User: An arginine next to the N terminus of UPF0235 protein GH146_00215 puts a positive charge beside a patch of leucines and acidic residues. A nanobody is modelled against that surface, with each chain numbered sequentially rather than by an antibody scheme.

Target: MRLQETAQGVVLDVYVKPNSKEFRLELDEGELVVLCREAPVKGKVNKELLKKFSRLFGRKVELVSGFTSRQKKFLISDIEVDEVNRILASASNTR

Starting nanobody: QVQLQESGGGLVQAGGSLRLSCAASERTSRFGAMGWFRQGPGKEREFAAAIRMSDGSTYYADSVKGRFTISRDNDKNTVYLQMNSLKPDDTAVYYCAAPVLFAPGSHSNPRTYPYWGQGTQVTVSS

Modelled complex:
């Protein structure tokens, strides 16, 4: 699990757990695990993730792989690795 | 709160060895990596070494490669820096640092690390 810098921004790898009581970010074994409220049907999880990540990072977010998989990659536009890590550090403290 | 605490610094003669420790207040497996940076007199903070927590891969600055070894003990939530063949130019405050997620190619940039220890002084006399 990692962050990858690109010309367009940062690619974020996540593992998704659907059907959760609340939306929550967990850091486990150096990996980002995202608990989603939505059921894993008809793109509902993807829509929830795009909305939550856009709000969290304050940037345009696109799903770039894993449309039907729990393992997903998102492109966060116009951001650098240092800012992503700072935002994630802050979010993990507040739950 | 995440806390990192360095220990093991001190005064050593050139050619000598020291082992630094960094204890984390949380499981080290929650971090993508852990690393060591150093800041010598009048210099900017520079990368020394890192270990990726997912697979144990290690990364070293050219200036320390072959002399320093980073390792970890997951049971103790501790990362070590074994420093051999020390030189006066290795004199610095050594900082432990950790990112949330590992970023290949950016691991040497201190700005990508939100978590830092307070540092431990290493002084190498000639």
């Amino acid at each position: 699990m990692r962050l990858q810098e690109t010309a367009q921004g940062v690619v974020l790898d996540v593992y998704v757990k659907p059907n959760s009581k609340e939306f929550r970010l967990e850091l486990d074994e150096g990996e980002l695990v995202v608990l989603c409220r939505e059921a894993p049907v008809k793109g509902k999880v993807n829509k929830e993730l795009l909305k939550k990540f856009s709000r969290l990072f304050g940037r345009k977010v696109e799903l770039v792989s894993g449309f039907t998989s729990r393992q997903k990659k998102f492109l966060i536009s116009d951001i650098e690795v240092d800012e992503v890590n700072r935002i994630l550090a802050s979010a993990s403290n507040t739950r | 709160q995440v806390q990192l605490q360095e220990s093991g610094g001190g005064l050593v003669q050139a050619g000598g060895s020291l082992r630094l420790s960094c204890a984390a207040s949380e499981r080290t497996s929650r971090f993508g990596a852990m690393g060591w940076f150093r800041q010598g007199p009048g210099k900017e903070r520079e990368f020394a070494a890192a270990i990726r927590m997912s697979d144990g891969s290690t990364y070293y600055a050219d200036s320390v490669k072959g002399r320093f070894t980073i390792s970890r003990d997951n049971d103790k939530n501790t990362v070590y820096l074994q420093m051999n063949s020390l030189k006066p130019d290795d004199t610095a405050v050594y900082y432990c640092a950790a990112p949330v997620l590992f970023a290949p190619g950016s691991h040497s940039n201190p700005r990508t690390y939100p978590y830092w220890g307070q540092g431990t002084q290493v002084t190498v006399s000639s």

How do they meet?

Reply: The binder's CDR3 lays Val100 and Leu101 against the target's Leu3, Leu27, Leu32, Leu88 and Ala89, and hydrogen-bonds through its backbone to target Asn85. CDR1 meets the target's Glu29–Gly30 loop, and CDR2 faces that arginine, Arg2. All structures and outcomes here come from computer prediction, not from an assay.

User: Taking the best design so far as the reference, is the Arg52Thr variant predicted to be a poorer binder?

Reply: No, it is predicted to be a better one, and becomes the reference. Arg52, in CDR2, holds a positive charge close to the target's Arg2. Threonine only grazes that residue, so the gain probably comes from relieving repulsion.

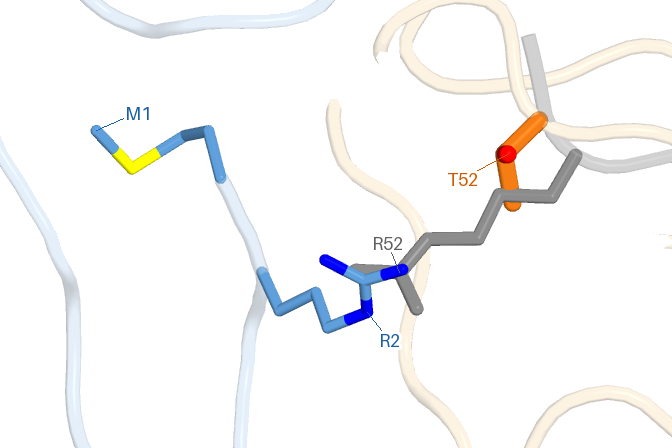
Arg52Thr near target Met1 and Arg2, with the old side chain gray, the new one orange and target residues blue. Here and below, any dashes link polar atoms that lie close in one sampled model; the description keeps to bonds found in a majority of the models.

User: Say whether Phe102Leu with Ser106Phe, both in CDR3, raises predicted binding.

Reply: It doesn't; it lowers it sharply, so the reference stays. Leu102 keeps the backbone hydrogen bond to target Leu3. Phe106 lies against target Glu5 and Val81 but cannot replace serine's hydrogen bond to Glu5, and binder Ser29 loses its backbone bonds to the target loop. Either edit could be responsible.

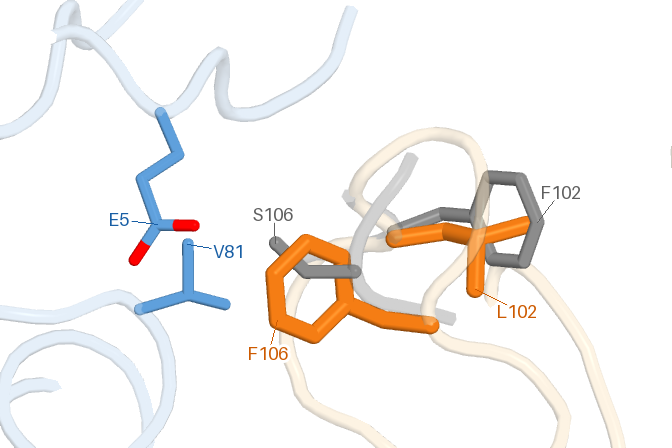
Phe102Leu and Ser106Phe, with target Glu5 and Val81.

User: If we swap in Ser54Arg and Pro114Thr, does the modelled binder hold on any differently?

Reply: Not really; the prediction is about the same, and neither edit is kept. In CDR2, Arg54 only brushes target Glu29 and Glu31. In CDR3, Thr114 loosens proline's contact with target Asn85 and Ala89. A new salt bridge from binder Arg27 to target Glu29 may offset that.

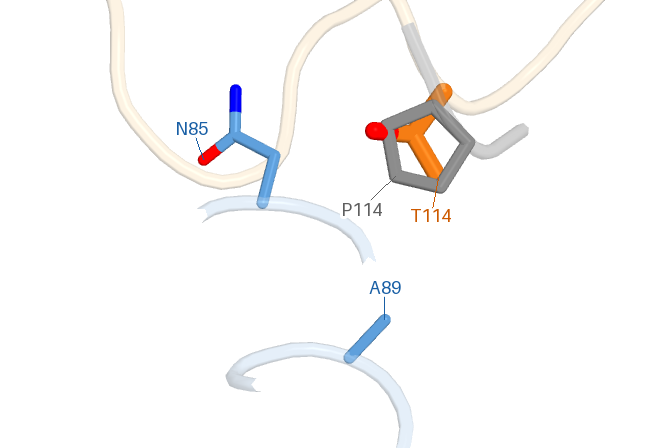
Pro114Thr, with target Asn85 and Ala89.

User: If Leu101His and Ser106Trp were the only differences from the reference, would predicted binding remain the same?

Reply: No, it would decrease greatly, so both are dropped. The variant has no reliable placement, leaving its contacts unknown. Plausibly, polar histidine suits the target's Leu3, Leu32 and Leu88 poorly, or tryptophan is too large for serine's place by target Glu5.

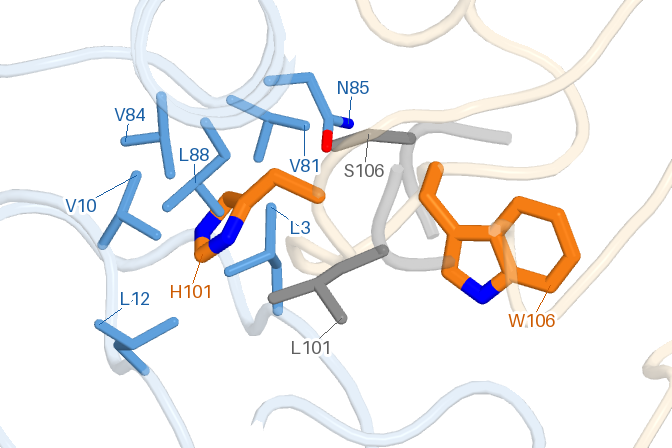
Leu101His and Ser106Trp laid onto the earlier design's pose, with target residues including Leu3, Val81, Asn85 and Leu88.

User: Describe the change in predicted affinity from Ser54Asp with Pro104Glu.

Reply: Predicted affinity rises, and this variant becomes the reference. Ser54 hardly reaches target Glu29, whereas Asp54 forms a salt bridge with target Arg2 and a hydrogen bond to the Met1 backbone. In CDR3, Glu104 replaces proline's simple contact with Arg2 by a salt bridge. Complementing that positive charge likely helps, though neither edit can be credited alone.

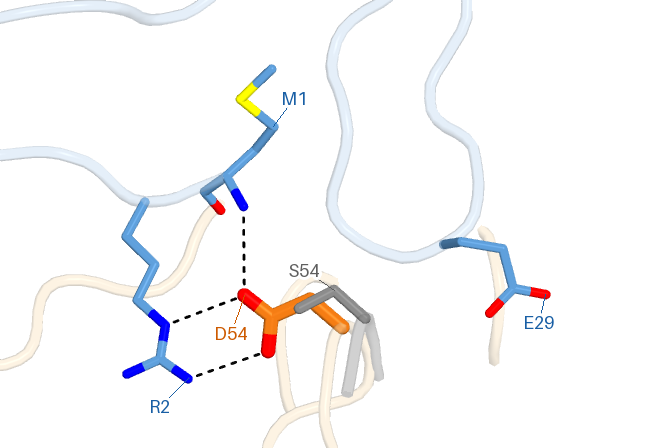
Ser54Asp, with target Met1, Arg2 and Glu29.

User: Is the variant with Arg30Lys and Phe102Ser a poorer binder in the prediction?

Reply: Yes, a far poorer one, and it is discarded. In CDR1, Lys30 rests against target Leu27 and gives up arginine's hydrogen bond to target Ser92. Ser102 still bonds to the target backbone, but the ring that leaned on target Arg2 is gone. Binder Asp54, Asp55 and Tyr59 also lose their bonds to Arg2, which may explain the fall.

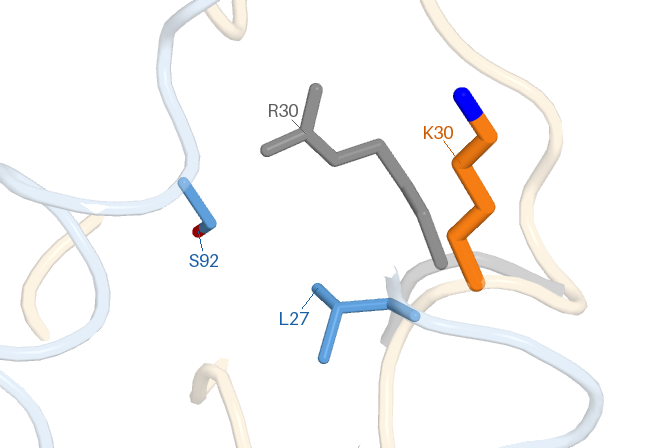
Arg30Lys, with target Leu27 and Ser92.

User: Say whether Val100His with Gly105His raises computed binding.

Reply: It doesn't; it lowers it steeply, so the reference stands. No trustworthy pose emerges. Val100 sits among the target's Leu27, Leu88 and Ala89, where a larger polar ring may fit badly. Gly105 only skims target Glu5, but a side chain there could strain CDR3.

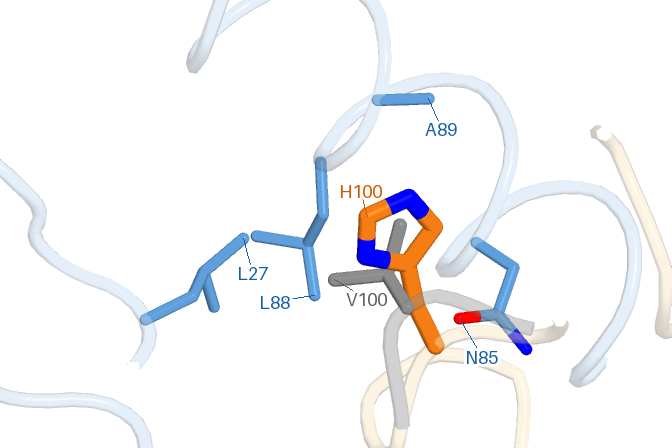
Val100His laid onto the earlier design's pose, with target Leu27, Asn85, Leu88 and Ala89.

User: With Ser29Tyr and Ala103Tyr swapped in, does the predicted hold change?

Reply: Yes, the modelled binder loses much of its hold, and neither edit is kept. Tyr29 makes no lasting contact, where serine shared a backbone bond with target Glu29. Tyr103 extends alanine's contact with target Val81 to Leu3 and Glu5, yet binder Glu104 loses its salt bridge to target Arg2. The added bulk may displace neighbouring residues.

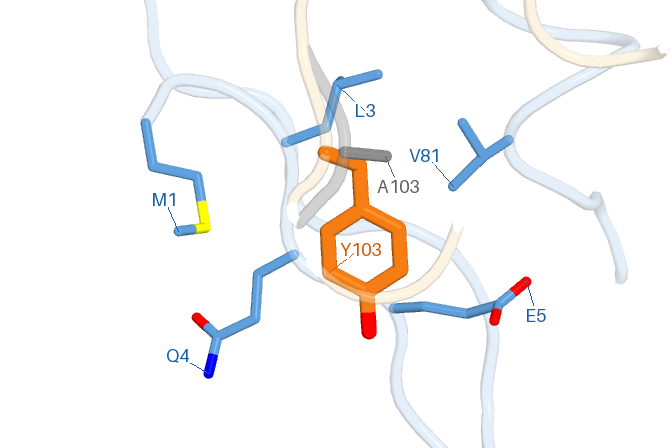
Ala103Tyr, with target Met1, Leu3, Gln4, Glu5 and Val81.

User: If Gly32Asn and Thr52Tyr were the only differences, would computed binding remain the same?

Reply: No, it would increase, making this the new reference. In CDR1, Gly32 scarcely meets target Gly30, while Asn32 hydrogen-bonds to the backbones of both Gly30 and Met1. Tyr52 trades threonine's hydrogen bond to target Arg2 for close contact with it and a bond to the Met1 backbone. Binder Ser29 and Arg30 also gain bonds to the target backbone. Together these seem to outweigh binder Asp54 losing its bonds to Met1 and Arg2.

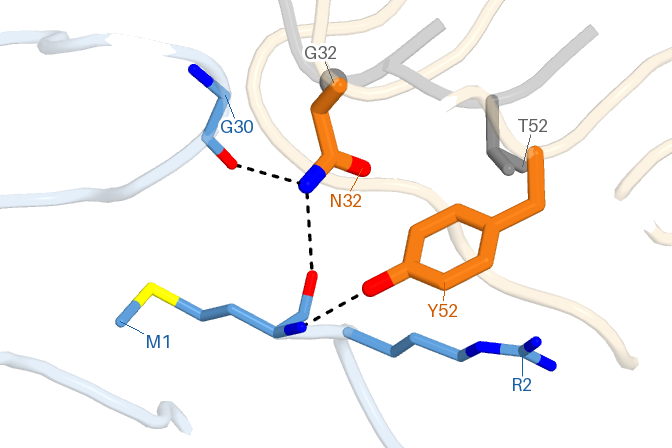
Gly32Asn and Thr52Tyr, with target Met1, Arg2 and Gly30.

User: What happens to predicted affinity with Asn32Gly and Arg111Leu?

Reply: Predicted affinity falls heavily, so both are rejected. Glycine has no side chain to bond with target Met1 and Gly30, and binder Ser29 and Arg30 lose their newly gained bonds. In CDR3, Leu111 still touches target Asp82 but no longer offers an opposite charge. Both edits may contribute.

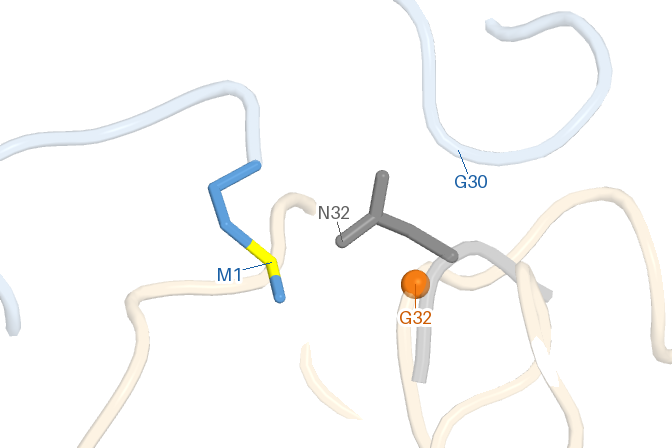
Asn32Gly, with target Met1 and Gly30.

User: Is the Tyr52Trp variant expected to bind more poorly than the reference?

Reply: Yes, it is predicted to be much poorer, so tyrosine stays. Tryptophan lies against target Met1 and Arg2 but loses the hydrogen bond to the Met1 backbone, and binder Asp55 loses its salt bridge to Arg2. This lone edit suggests that an aromatic ring is not enough: tyrosine's size and hydroxyl seem to fit here.

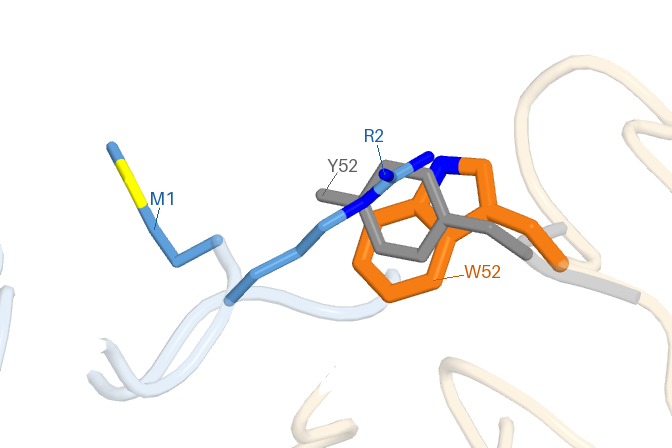
Tyr52Trp, with target Met1 and Arg2.

User: Say whether Asn32Arg with Tyr52Val raises modelled binding.

Reply: It doesn't; it lowers it markedly, and the reference is unchanged. Arg32 still touches target Gly30, and Val52 target Arg2, but both positions lose their hydrogen bonds to the target backbone. Binder Arg30 also lets go of the target loop. Contact alone apparently cannot replace those bonds.

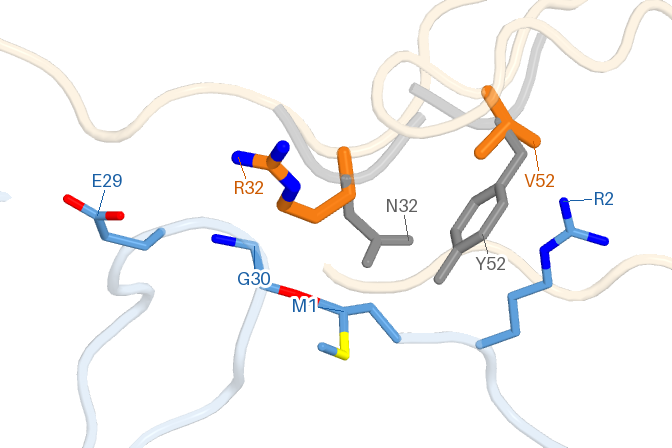
Asn32Arg and Tyr52Val, with target Met1, Arg2, Glu29 and Gly30.

User: If we swap in Ser106Gly, does the binder hold on differently in the prediction?

Reply: Yes, its predicted hold is far weaker, so serine stays. Glycine loses the hydrogen bond to target Glu5, and binder Ser29 and Arg30 lose bonds across the interface in CDR1. The serine hydroxyl may help set the whole pose.

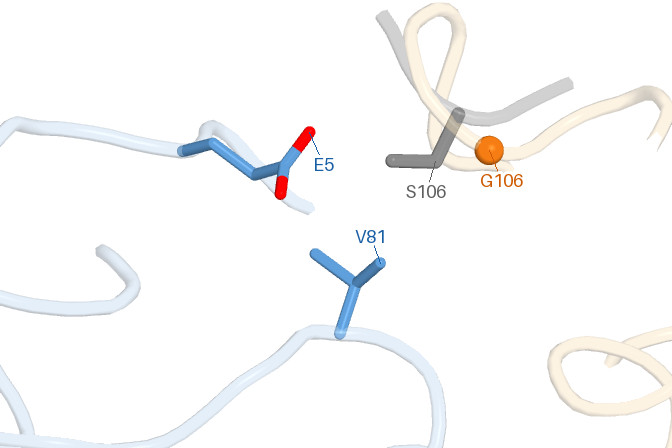
Ser106Gly, with target Glu5 and Val81.

User: With only Leu101Ser and Phe102Tyr changed, would predicted binding remain the same?

Reply: No, it would drop a long way, and both are set aside. The binder finds no dependable pose. Serine probably cannot fill leucine's place against target Met1, Leu3 and Leu32, though the added hydroxyl at binder position 102 may share the blame.

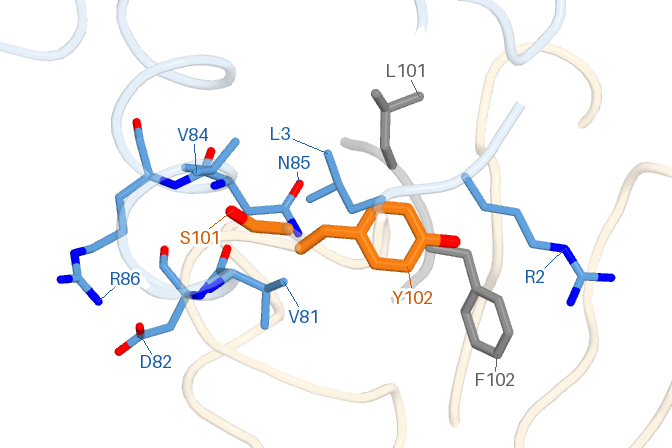
Leu101Ser and Phe102Tyr laid onto the earlier design's pose, with target residues including Arg2, Leu3, Val81 and Asn85.

User: Describe the change in predicted affinity from Ser106Thr.

Reply: Predicted affinity falls sharply, so serine is retained. Threonine keeps a hydroxyl, yet only brushes target Glu5 and Val81 without forming the hydrogen bond. Its methyl group may misalign the hydroxyl. Like glycine and phenylalanine here, it loses the bond to Glu5.

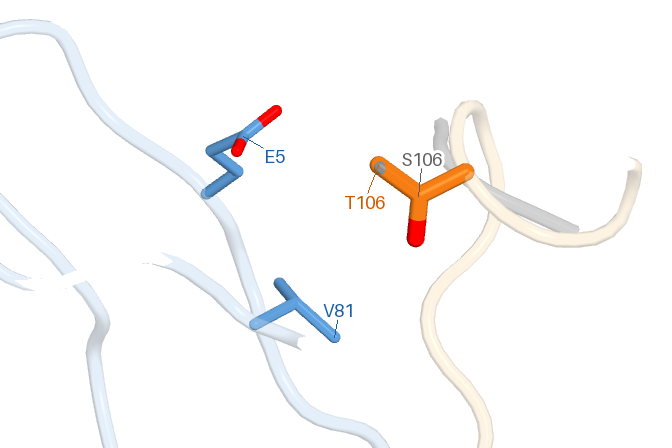
Ser106Thr, with target Glu5 and Val81.

User: Is the variant with Val100Tyr and Phe102Asp predicted to be a poorer binder?

Reply: Yes, far poorer, and it is not kept. Its placement is too uncertain to read contacts from. Tyrosine may crowd valine's spot against target Leu88 and Ala89, while aspartate brings a charge near hydrophobic target Leu3.

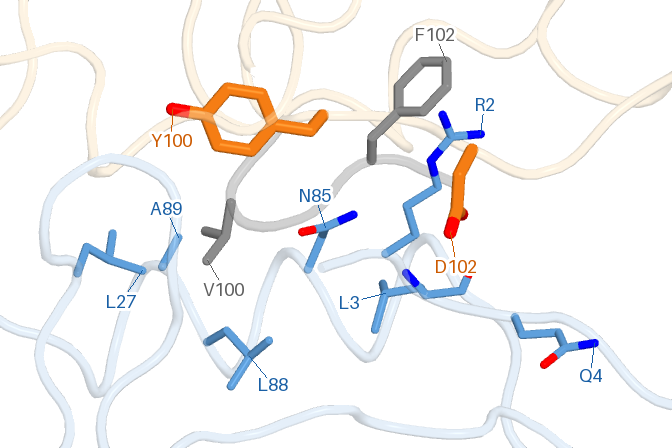
Val100Tyr and Phe102Asp laid onto the earlier design's pose, with target residues including Leu3, Asn85, Leu88 and Ala89.

User: Which design is best overall?

Reply: The one carrying Gly32Asn, Arg52Tyr, Ser54Asp and Pro104Glu. It has a confidently modelled interface and is predicted to bind far better than the start.

Final nanobody: QVQLQESGGGLVQAGGSLRLSCAASERTSRFNAMGWFRQGPGKEREFAAAIYMDDGSTYYADSVKGRFTISRDNDKNTVYLQMNSLKPDDTAVYYCAAPVLFAEGSHSNPRTYPYWGQGTQVTVSS

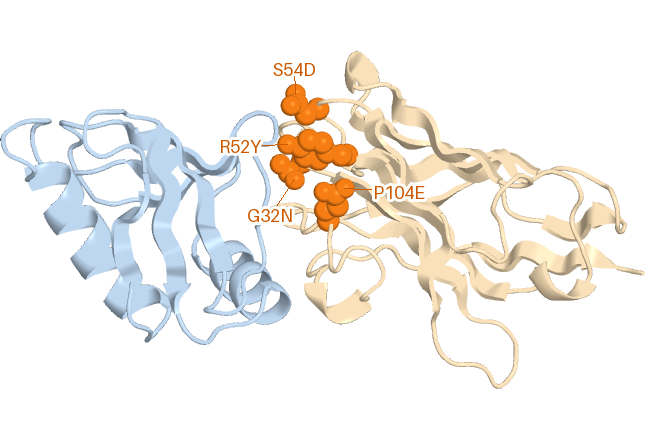
The final complex, with the target pale blue, the binder pale orange and side chains that differ from the start as orange spheres.

User: What does this target want from a binder?

Reply: Around the target's Arg2, the predictions favor acidic and hydrogen-bonding partners, here binder Asp55, Glu104 and Tyr59. They favor Asn32 and Tyr52 for bonding to the target backbone at Met1 and Gly30, with binder Ser29 and Arg30 holding the nearby backbone. Arginine and tryptophan at binder position 52 are best avoided.

In CDR3, they favor aliphatic Val100 and Leu101 against the target's hydrophobic patch, with backbone bonds to target Asn85, and Phe102 pairing with the backbone of target Leu3. Every variant altering these residues fares much worse, though always with a second edit present. The evidence is more direct at binder position 106, where the predictions favor serine bonded to target Glu5, and even glycine or threonine is costly.